Side-chain swaps in a minibinder against a SpoIIAA-like protein

The site on this SpoIIAA-like protein from Ohtaekwangia poses a problem of mixed chemistry. Exposed aromatic and aliphatic side chains lie among lysines and open loop backbone, so a binder has to cover greasy surface while accommodating charges and hydrogen-bonding groups. Nothing here was made or assayed: all structures and outcomes are computed.

Target: MNAQFVFQNAHCEVTQPNPYTLTIKLKGFMKIEHLLDITRFMDTFIKKHTITALLVDQSELKVLSKDVLEQMMKMISAISRDGIQRIAIVDAEDIFAKASFAKINKEADLLTDRVTRAHFMHERGAREWLQLNESTPAAH

Starting binder, 85 residues: SESKLDKQQKNFFKLVKSKGLEKEAKKLYKKFKKAVKKSSSGDDDDDLLFLFQVFMKSFVDYQKKNSEKIYFTEEDVLEIEKKAQ

Predicted structure:
């Protein structure tokens, strides 16, 4: 798979492991301007491509300010209406980040009956759930 | 007058002191203040209040990981928030 980014800023790296899947890695003390850039990218990209699955890796994300979290919830709500079927989330490792995301995750898990969300401690489990770690030989 | 943030901070530390948890709470709070400095400009009182409420929830989670007996709970966080209204 090509590991080149389809989007990148100081706090986000997006790759496309297959035509229907985006992998989004978030990191550090992301500010509102970085998140707004991600929002604009996602809006444009999803309108031009048939994306059905997201892997959102939050493992390196740190505590975010209130306005960043509110914008993140708006973005989650918007993309959940755009044909996304599955979202795998790799949870934040930082204890403060985890606490702040609990509200967002609870609200997001209630938003849609059309999007299946699953949480993982590690990227490997998220990738297996999205079938991105393909290579199991056909036994039959 | 005393802000909502000041009231919640006072009530939190009074409660954790009464529960014998003050040392652990201050240790975690020191780490939290460093993170807030990187996350927030420090100019928005609503943001600082939100972040302190995040800290209190993180202390609940800290206690769950580091104790078989939980002394600081989500109910304590809710009571602190309610009293500061």
């Amino acid at each position: 798979m090509n590991a080149q980014f389809v989007f990148q800023n100081a706090h986000c790296e997006v790759t496309q492991p297959n035509p229907y899947t985006l992998t989004i890695k978030l990191k550090g003390f992301m500010k509102i301007e970085h998140l707004l850039d991600i929002t604009r990218f996602m809006d444009t990209f999803i309108k031009k491509h048939t994306i059905t699955a997201l892997l959102v890796d939050q493992s390196e994300l740190k505590v975010l300010s209130k306005d960043v979290l509110e914008q993140m919830m708006k973005m989650i709500s918007a993309i959940s209406r755009d044909g996304i079927q599955r979202i795998a989330i790799v949870d934040a490792e930082d204890i403060f980040a985890k606490a702040s995301f609990a509200k967002i995750n609870k609200e997001a898990d209630l938003l849609t009956d059309r999007v299946t969300r699953a949480h993982f401690m590690h990227e490997r489990g998220a990738r297996e759930w999205l079938q991105l770690n393909e290579s199991t030989p056909a036994a039959h | 007058s005393e802000s909502k943030l000041d009231k919640q901070q006072k009530n939190f530390f009074k409660l954790v002191k009464s529960k014998g948890l003050e040392k652990e709470a201050k240790k975690l709070y020191k780490k939290f203040k460093k993170a807030v400095k990187k996350s927030s400009s420090g100019d928005d009182d609503d943001d600082l209040l939100f972040l302190f409420q995040v800290f209190m929830k993180s202390f609940v989670d800290y206690q769950k990981k580091n104790s078989e007996k939980i002394y600081f709970t989500e109910e304590d966080v809710l009571e602190i928030e309610k009293k500061a209204q």

The binder presents helices 2 and 3 to the target. Each round alters the working design, the best so far.

Round 1. L28A + D46N. The binder's L28, in helix 2, rests on target F96, while D46, in helix 3, grazes target K66. The variant is expected to fall far short of the working design in binding. No reliable pose emerges. Alanine may be too short to cover the ring, though the lost charge at 46 could also contribute.

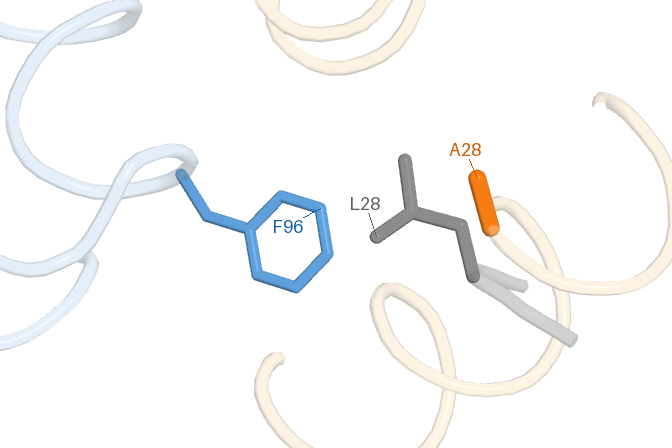
L28A beside target F96, with the old side chain gray, the new one orange and target residues blue. In every panel, a dashed line is a polar contact in that particular model; only those that persist from model to model count as bonds in the text.

Round 2. A35F + D47W. In helix 2, A35 touches target F29; in helix 3, D47 meets target S65 and hydrogen-bonds to the K66 backbone. The pair is predicted to leave a much poorer binder. F35 reaches target F29 and F96, and W47 spreads over L64, S65, K66 and L69. However, the backbone bond from 47 disappears, as do the hydrogen bonds of binder S39, suggesting that the bulky rings disturb the fit.

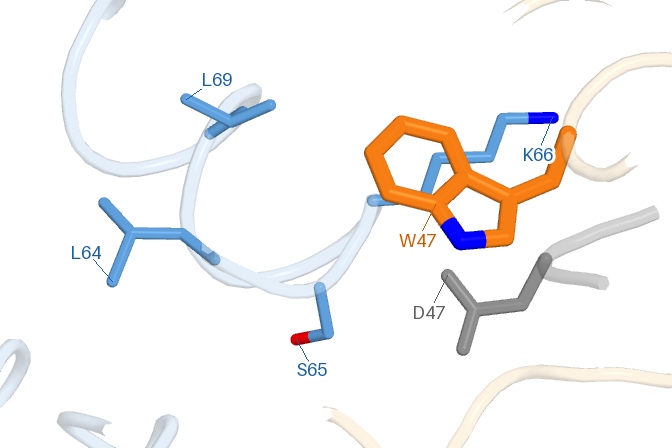
D47W with target L64, S65, K66 and L69.

Round 3. S39A + S41D. Helix 2's S39 touches target V63 and makes hydrogen bonds involving the backbone at target K31, V63 and S65. S41 sits in a loop without lasting target contact. After these swaps, the binder is predicted to bind tighter, and both enter the working design. A39 keeps the V63 contact without the hydrogen bonds, and D41 stays clear of the target. A methyl may suit the valine and cost less to bury than a hydroxyl, but neither swap is tested alone.

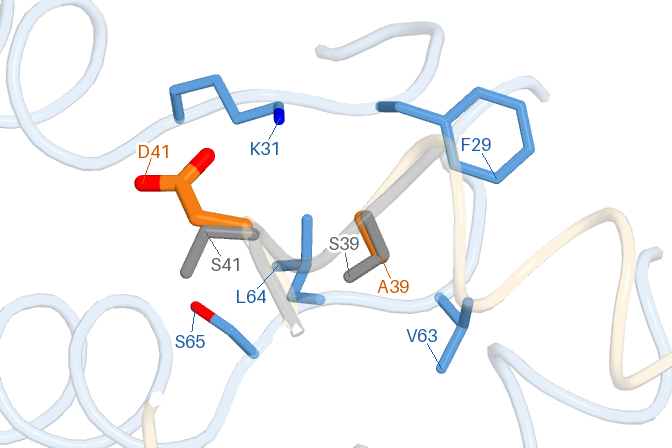
S39A + S41D, with target F29, K31, V63, L64 and S65.

Round 4. K31E + F32H. The binder's K31 and F32, in helix 2, both lie against target F96. This variant is expected to bind about as well as the working design, which stays. E31 and H32 retain that contact, and binder V54 joins them. Position 31 probably contributes through its carbon stem more than its charge, while histidine still offers a flat ring.

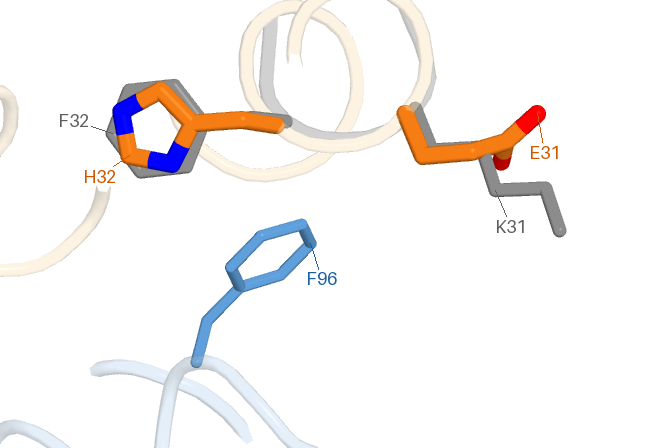
K31E + F32H around target F96.

Round 5. F32Q + A39M + Y62G. F32 contacts target F96, A39 contacts V63, and helix 3's Y62 contacts I95. The combination is predicted to weaken binding greatly, and the model cannot place the binder with confidence. Loss of the rings, crowding at 39 and a helix loosened by glycine are all plausible causes.

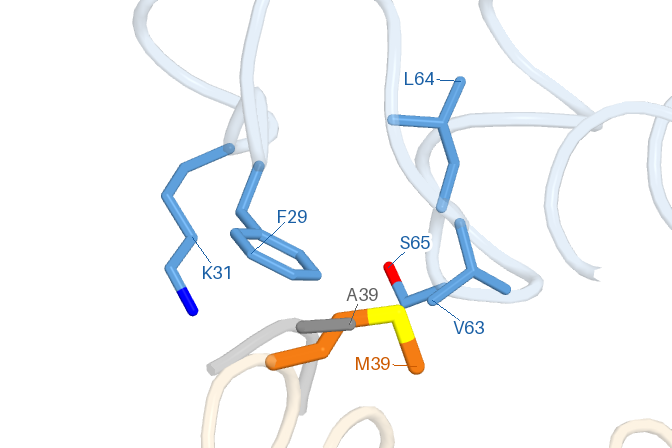
A39M with target F29, K31, V63, L64 and S65.

Round 6. D47E + S58A + Y62W. Along helix 3, D47 bonds to the target's K66 backbone, S58 touches I95 and F96, and Y62 touches I95. After these swaps, modelled binding is much as before, so nothing is kept. A58 and W62 preserve their contacts, suggesting that the hydroxyls are dispensable. E47 retains the bond and leans on K66, but approaches the like charge of target D67, which may offset any gain.

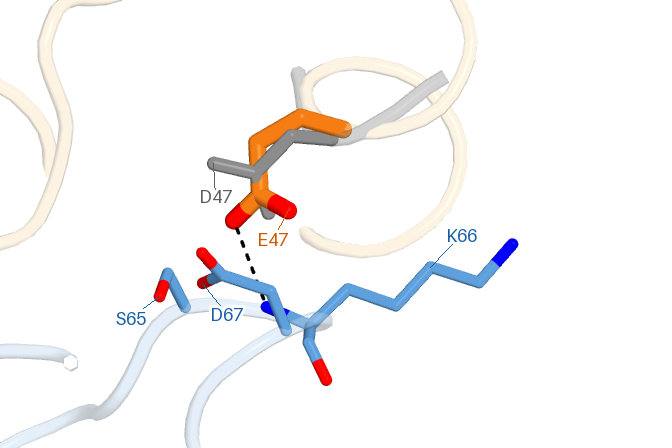
D47E near target S65, K66 and D67.

Round 7. L28M + D61S. L28 covers target F96, and helix 3's D61 only brushes I95. The variant is expected to roughly equal the working design and is not adopted. M28 reaches both I95 and F96; S61 settles against I95 as binder Y62 leaves it. Methionine seems to supply the hydrophobic length that alanine lacks in round 1.

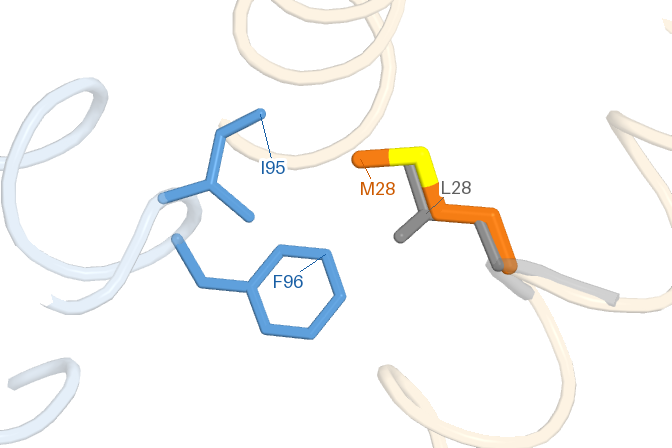
L28M beside target I95 and F96.

Round 8. F50Y + S58H. Helix 3's F50 lies on target K66 and L69, and S58 sits against I95 and F96. These swaps are predicted to make a far poorer binder, with no dependable pose. Both add bulk with polar atoms against largely carbon surfaces, so either could be responsible.

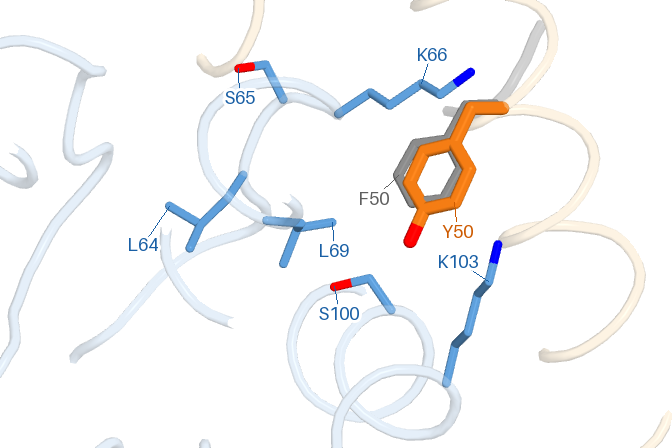
F50Y with target L64, S65, K66, L69, S100 and K103.

Round 9. K31M + D47F + F50I. Binder K31 touches target F96, D47 bonds to the K66 backbone, and F50 covers K66 and L69. The binder is now predicted to bind much more loosely, and its placement is uncertain. Phenylalanine cannot accept the backbone bond and isoleucine lacks a broad ring face, so extra hydrophobicity may be no substitute for shape.

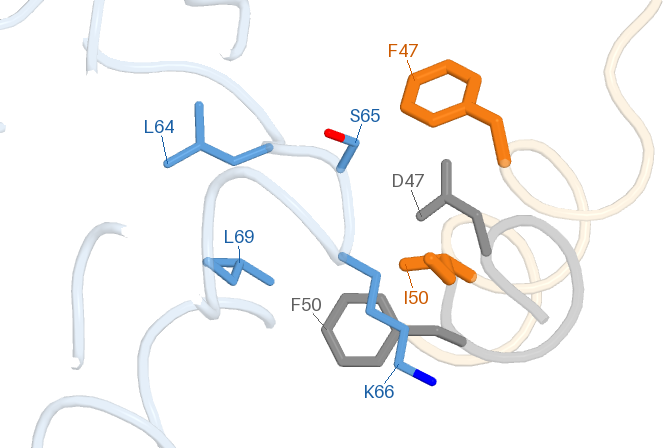
D47F + F50I with target L64, S65, K66 and L69.

Round 10. A35G + D47G + L51F. In the working design, A35 touches target F29 and F96, D47 holds the K66 backbone, and helix 3's L51 skims V63 and L64. Binding is expected to stay about level, and the swaps are set aside. G35 scarcely reaches the target and G47 lets go, but F51 lies across target V63, L64 and S65, and binder S40 gains a backbone bond to target K31. These gains may balance the losses.

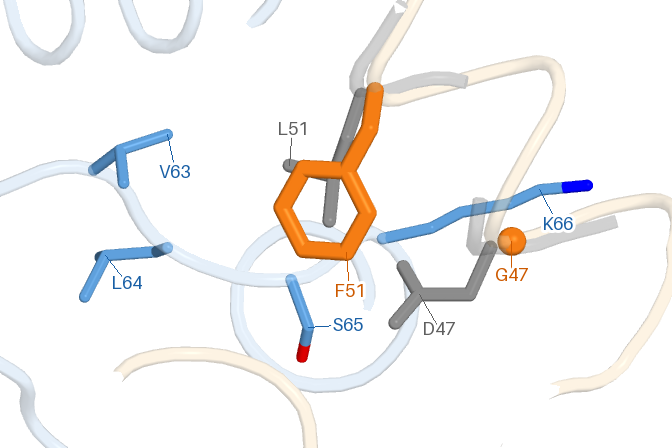
L51F + D47G along target V63, L64, S65 and K66.

Round 11. A35G + F55L + K57Q. A35 meets target F29 and F96, while helix 3's F55 and K57 lightly touch F96 and A99, respectively. The result is predicted to be a much weaker binder. G35 again withdraws and binder S58 loses target I95, although Q57 contacts A99 and salt bridges form to target K31 and K103. The contacts do not explain so large a drop; F55 might support the binder's own fold.

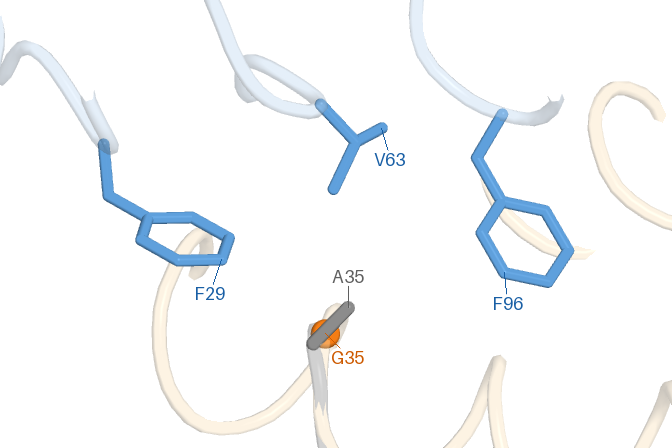
A35G with target F29, V63 and F96.

Round 12. D47E + L51M + D61F. D47 touches target S65 and bonds to the K66 backbone, L51 skims V63 and L64, and D61 brushes I95. After these swaps, the binder is predicted to bind tighter, and all are carried forward. E47 keeps the bond and rests on K66, while M51 remains peripheral. F61 covers target I95, K98, A99 and A102, and binder F50 gains target K103. A ring over alanines and a lysine stem is an appealing explanation, though the swaps share the credit.

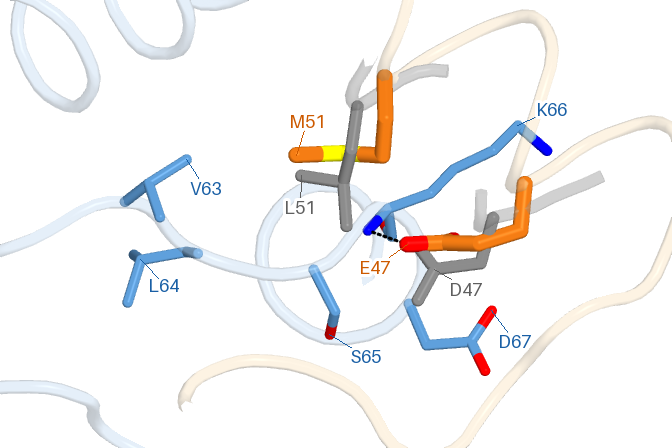
D47E + L51M with target V63, L64, S65, K66 and D67.

Round 13. K38S + A39F. Helix 2's K38 lies along target F29 and makes a backbone hydrogen bond with target K31; A39 now touches V63 and L64. The variant is expected to fall short of the working design in binding. F39 adds target S65, but S38 loses F29 and the bond. The lysine's long stem may be missed, or the ring may crowd the loop.

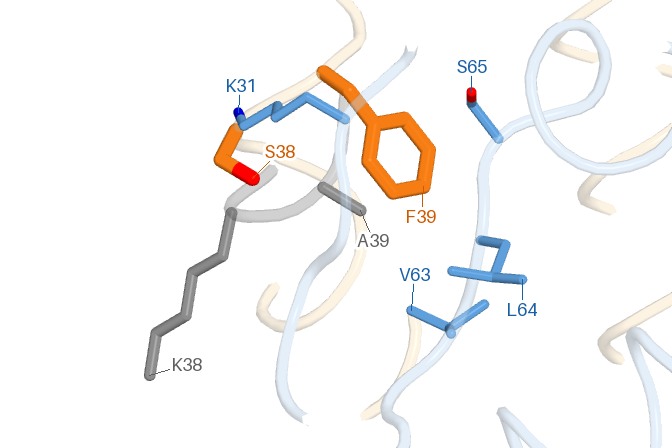
A39F + K38S with target K31, V63, L64 and S65, the old binder laid onto the new pose.

Round 14. F32M + A35W + E47K. F32 and A35 both contact target F96, and E47 bonds to the K66 backbone. The set is predicted to leave a far poorer binder. M32 stays on F96, W35 touches target D94 and F96, and K47 trades the backbone bond for a salt bridge with target D67. Binder F61 loses target A102. As in round 2, a large ring at 35 may push the binder out of position.

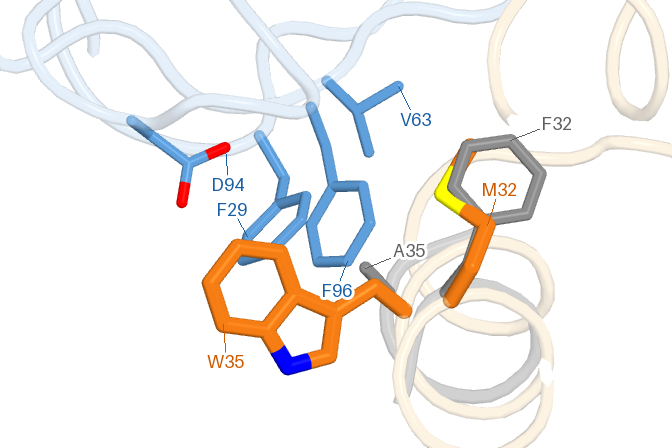
A35W + F32M with target F29, V63, D94 and F96.

Round 15. F32L + A39D + F50Y. F32 contacts target F96, A39 contacts V63 and L64, and F50 spans K66, L69 and K103. After these swaps, the binder is predicted to bind more loosely. L32 keeps F96, but D39 disengages, and Y50 bonds to the target's L64 backbone while losing K103. The bond from binder K38 also goes. A carboxylate probably suits the valine and leucine poorly, and the hydroxyl may redirect the ring at 50.

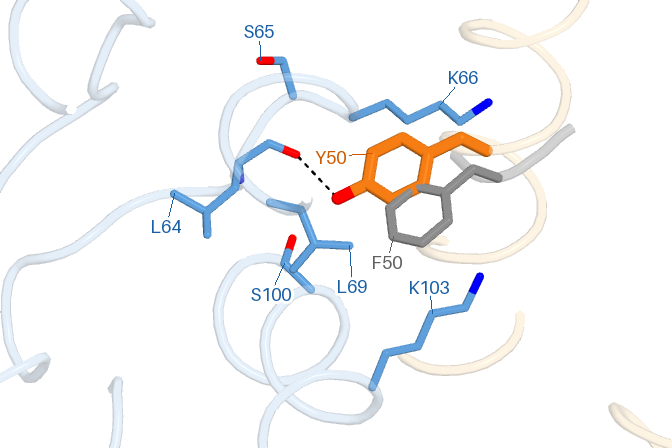
F50Y among target L64, S65, K66, L69, S100 and K103.

Round 16. L28T + E47R + F50I. L28 rests on target F96, E47 holds K66, and F50 spans K66, L69 and K103. The variant is expected to bind far less well than the working design, and no convincing pose is found. Shorter, branched residues at 28 and 50 may leave gaps, while arginine brings positive charge near a target lysine.

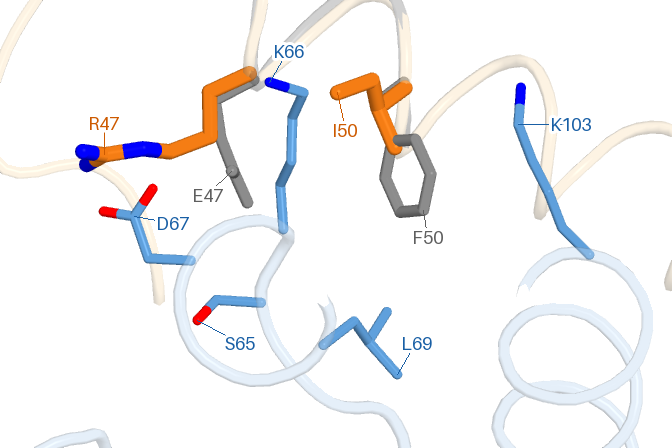
E47R + F50I with target S65, K66, D67, L69 and K103, the variant laid onto the earlier design's pose.

Round 17. A35V + F50H + F61D. A35 touches target F96, F50 spans K66, L69 and K103, and F61 covers I95, K98, A99 and A102. These swaps are predicted to give a poorer binder. V35 adds target F29 and V63, but H50 retains only K66 and D61 only I95. Lost hydrophobic coverage along helix 3 probably outweighs that gain.

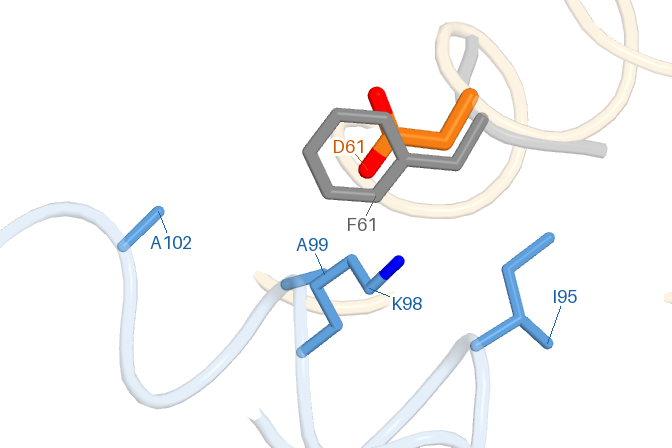
F61D with target I95, K98, A99 and A102.

The best design overall comes from round 12 and carries S39A + S41D + D47E + L51M + D61F. It has a confidently modelled interface and is predicted to bind better than the start.

Final binder: SESKLDKQQKNFFKLVKSKGLEKEAKKLYKKFKKAVKKASDGDDDDELLFMFQVFMKSFVFYQKKNSEKIYFTEEDVLEIEKKAQ

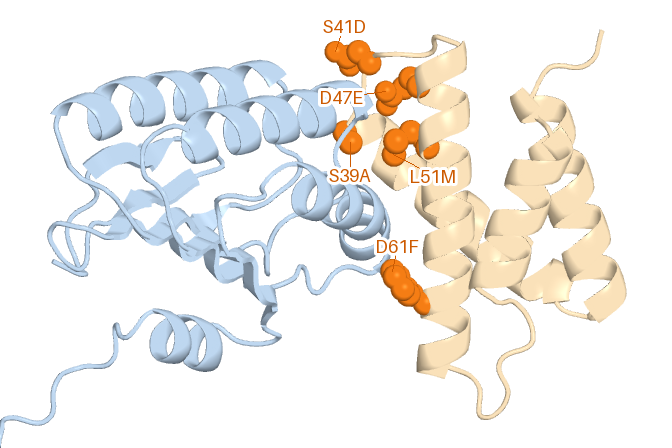
The final complex, with the target pale blue, the binder pale orange and side chains that differ from the start as orange spheres.

For this target, the predictions favor carbon-rich contacts shaped to each patch, with the caution that every swap is judged in combination. Around target F96, they favor leucine or methionine at binder 28, a ring at 32 and small residues at 35 and 58; binder 31 tolerates either charge. Against the target's loops, they favor keeping K38 along F29 and alanine at 39 beside V63 and L64.

On helix 3, they favor phenylalanine at 50, over target K66, L69 and K103, and at 61, over I95, K98, A99 and A102. Binder V54 on target A99 and S100 and an aromatic at 62 on I95 extend that face. An acid at 47 suits the target's K66 backbone, although glycine is tolerated in a variant carrying F51.

The changes to avoid, by these predictions, are shortening 28, enlarging 35, putting bulk or charge at 39, placing aromatic or basic residues at 47, and replacing F50. Extra contacts or a new salt bridge do not by themselves signal better predicted binding.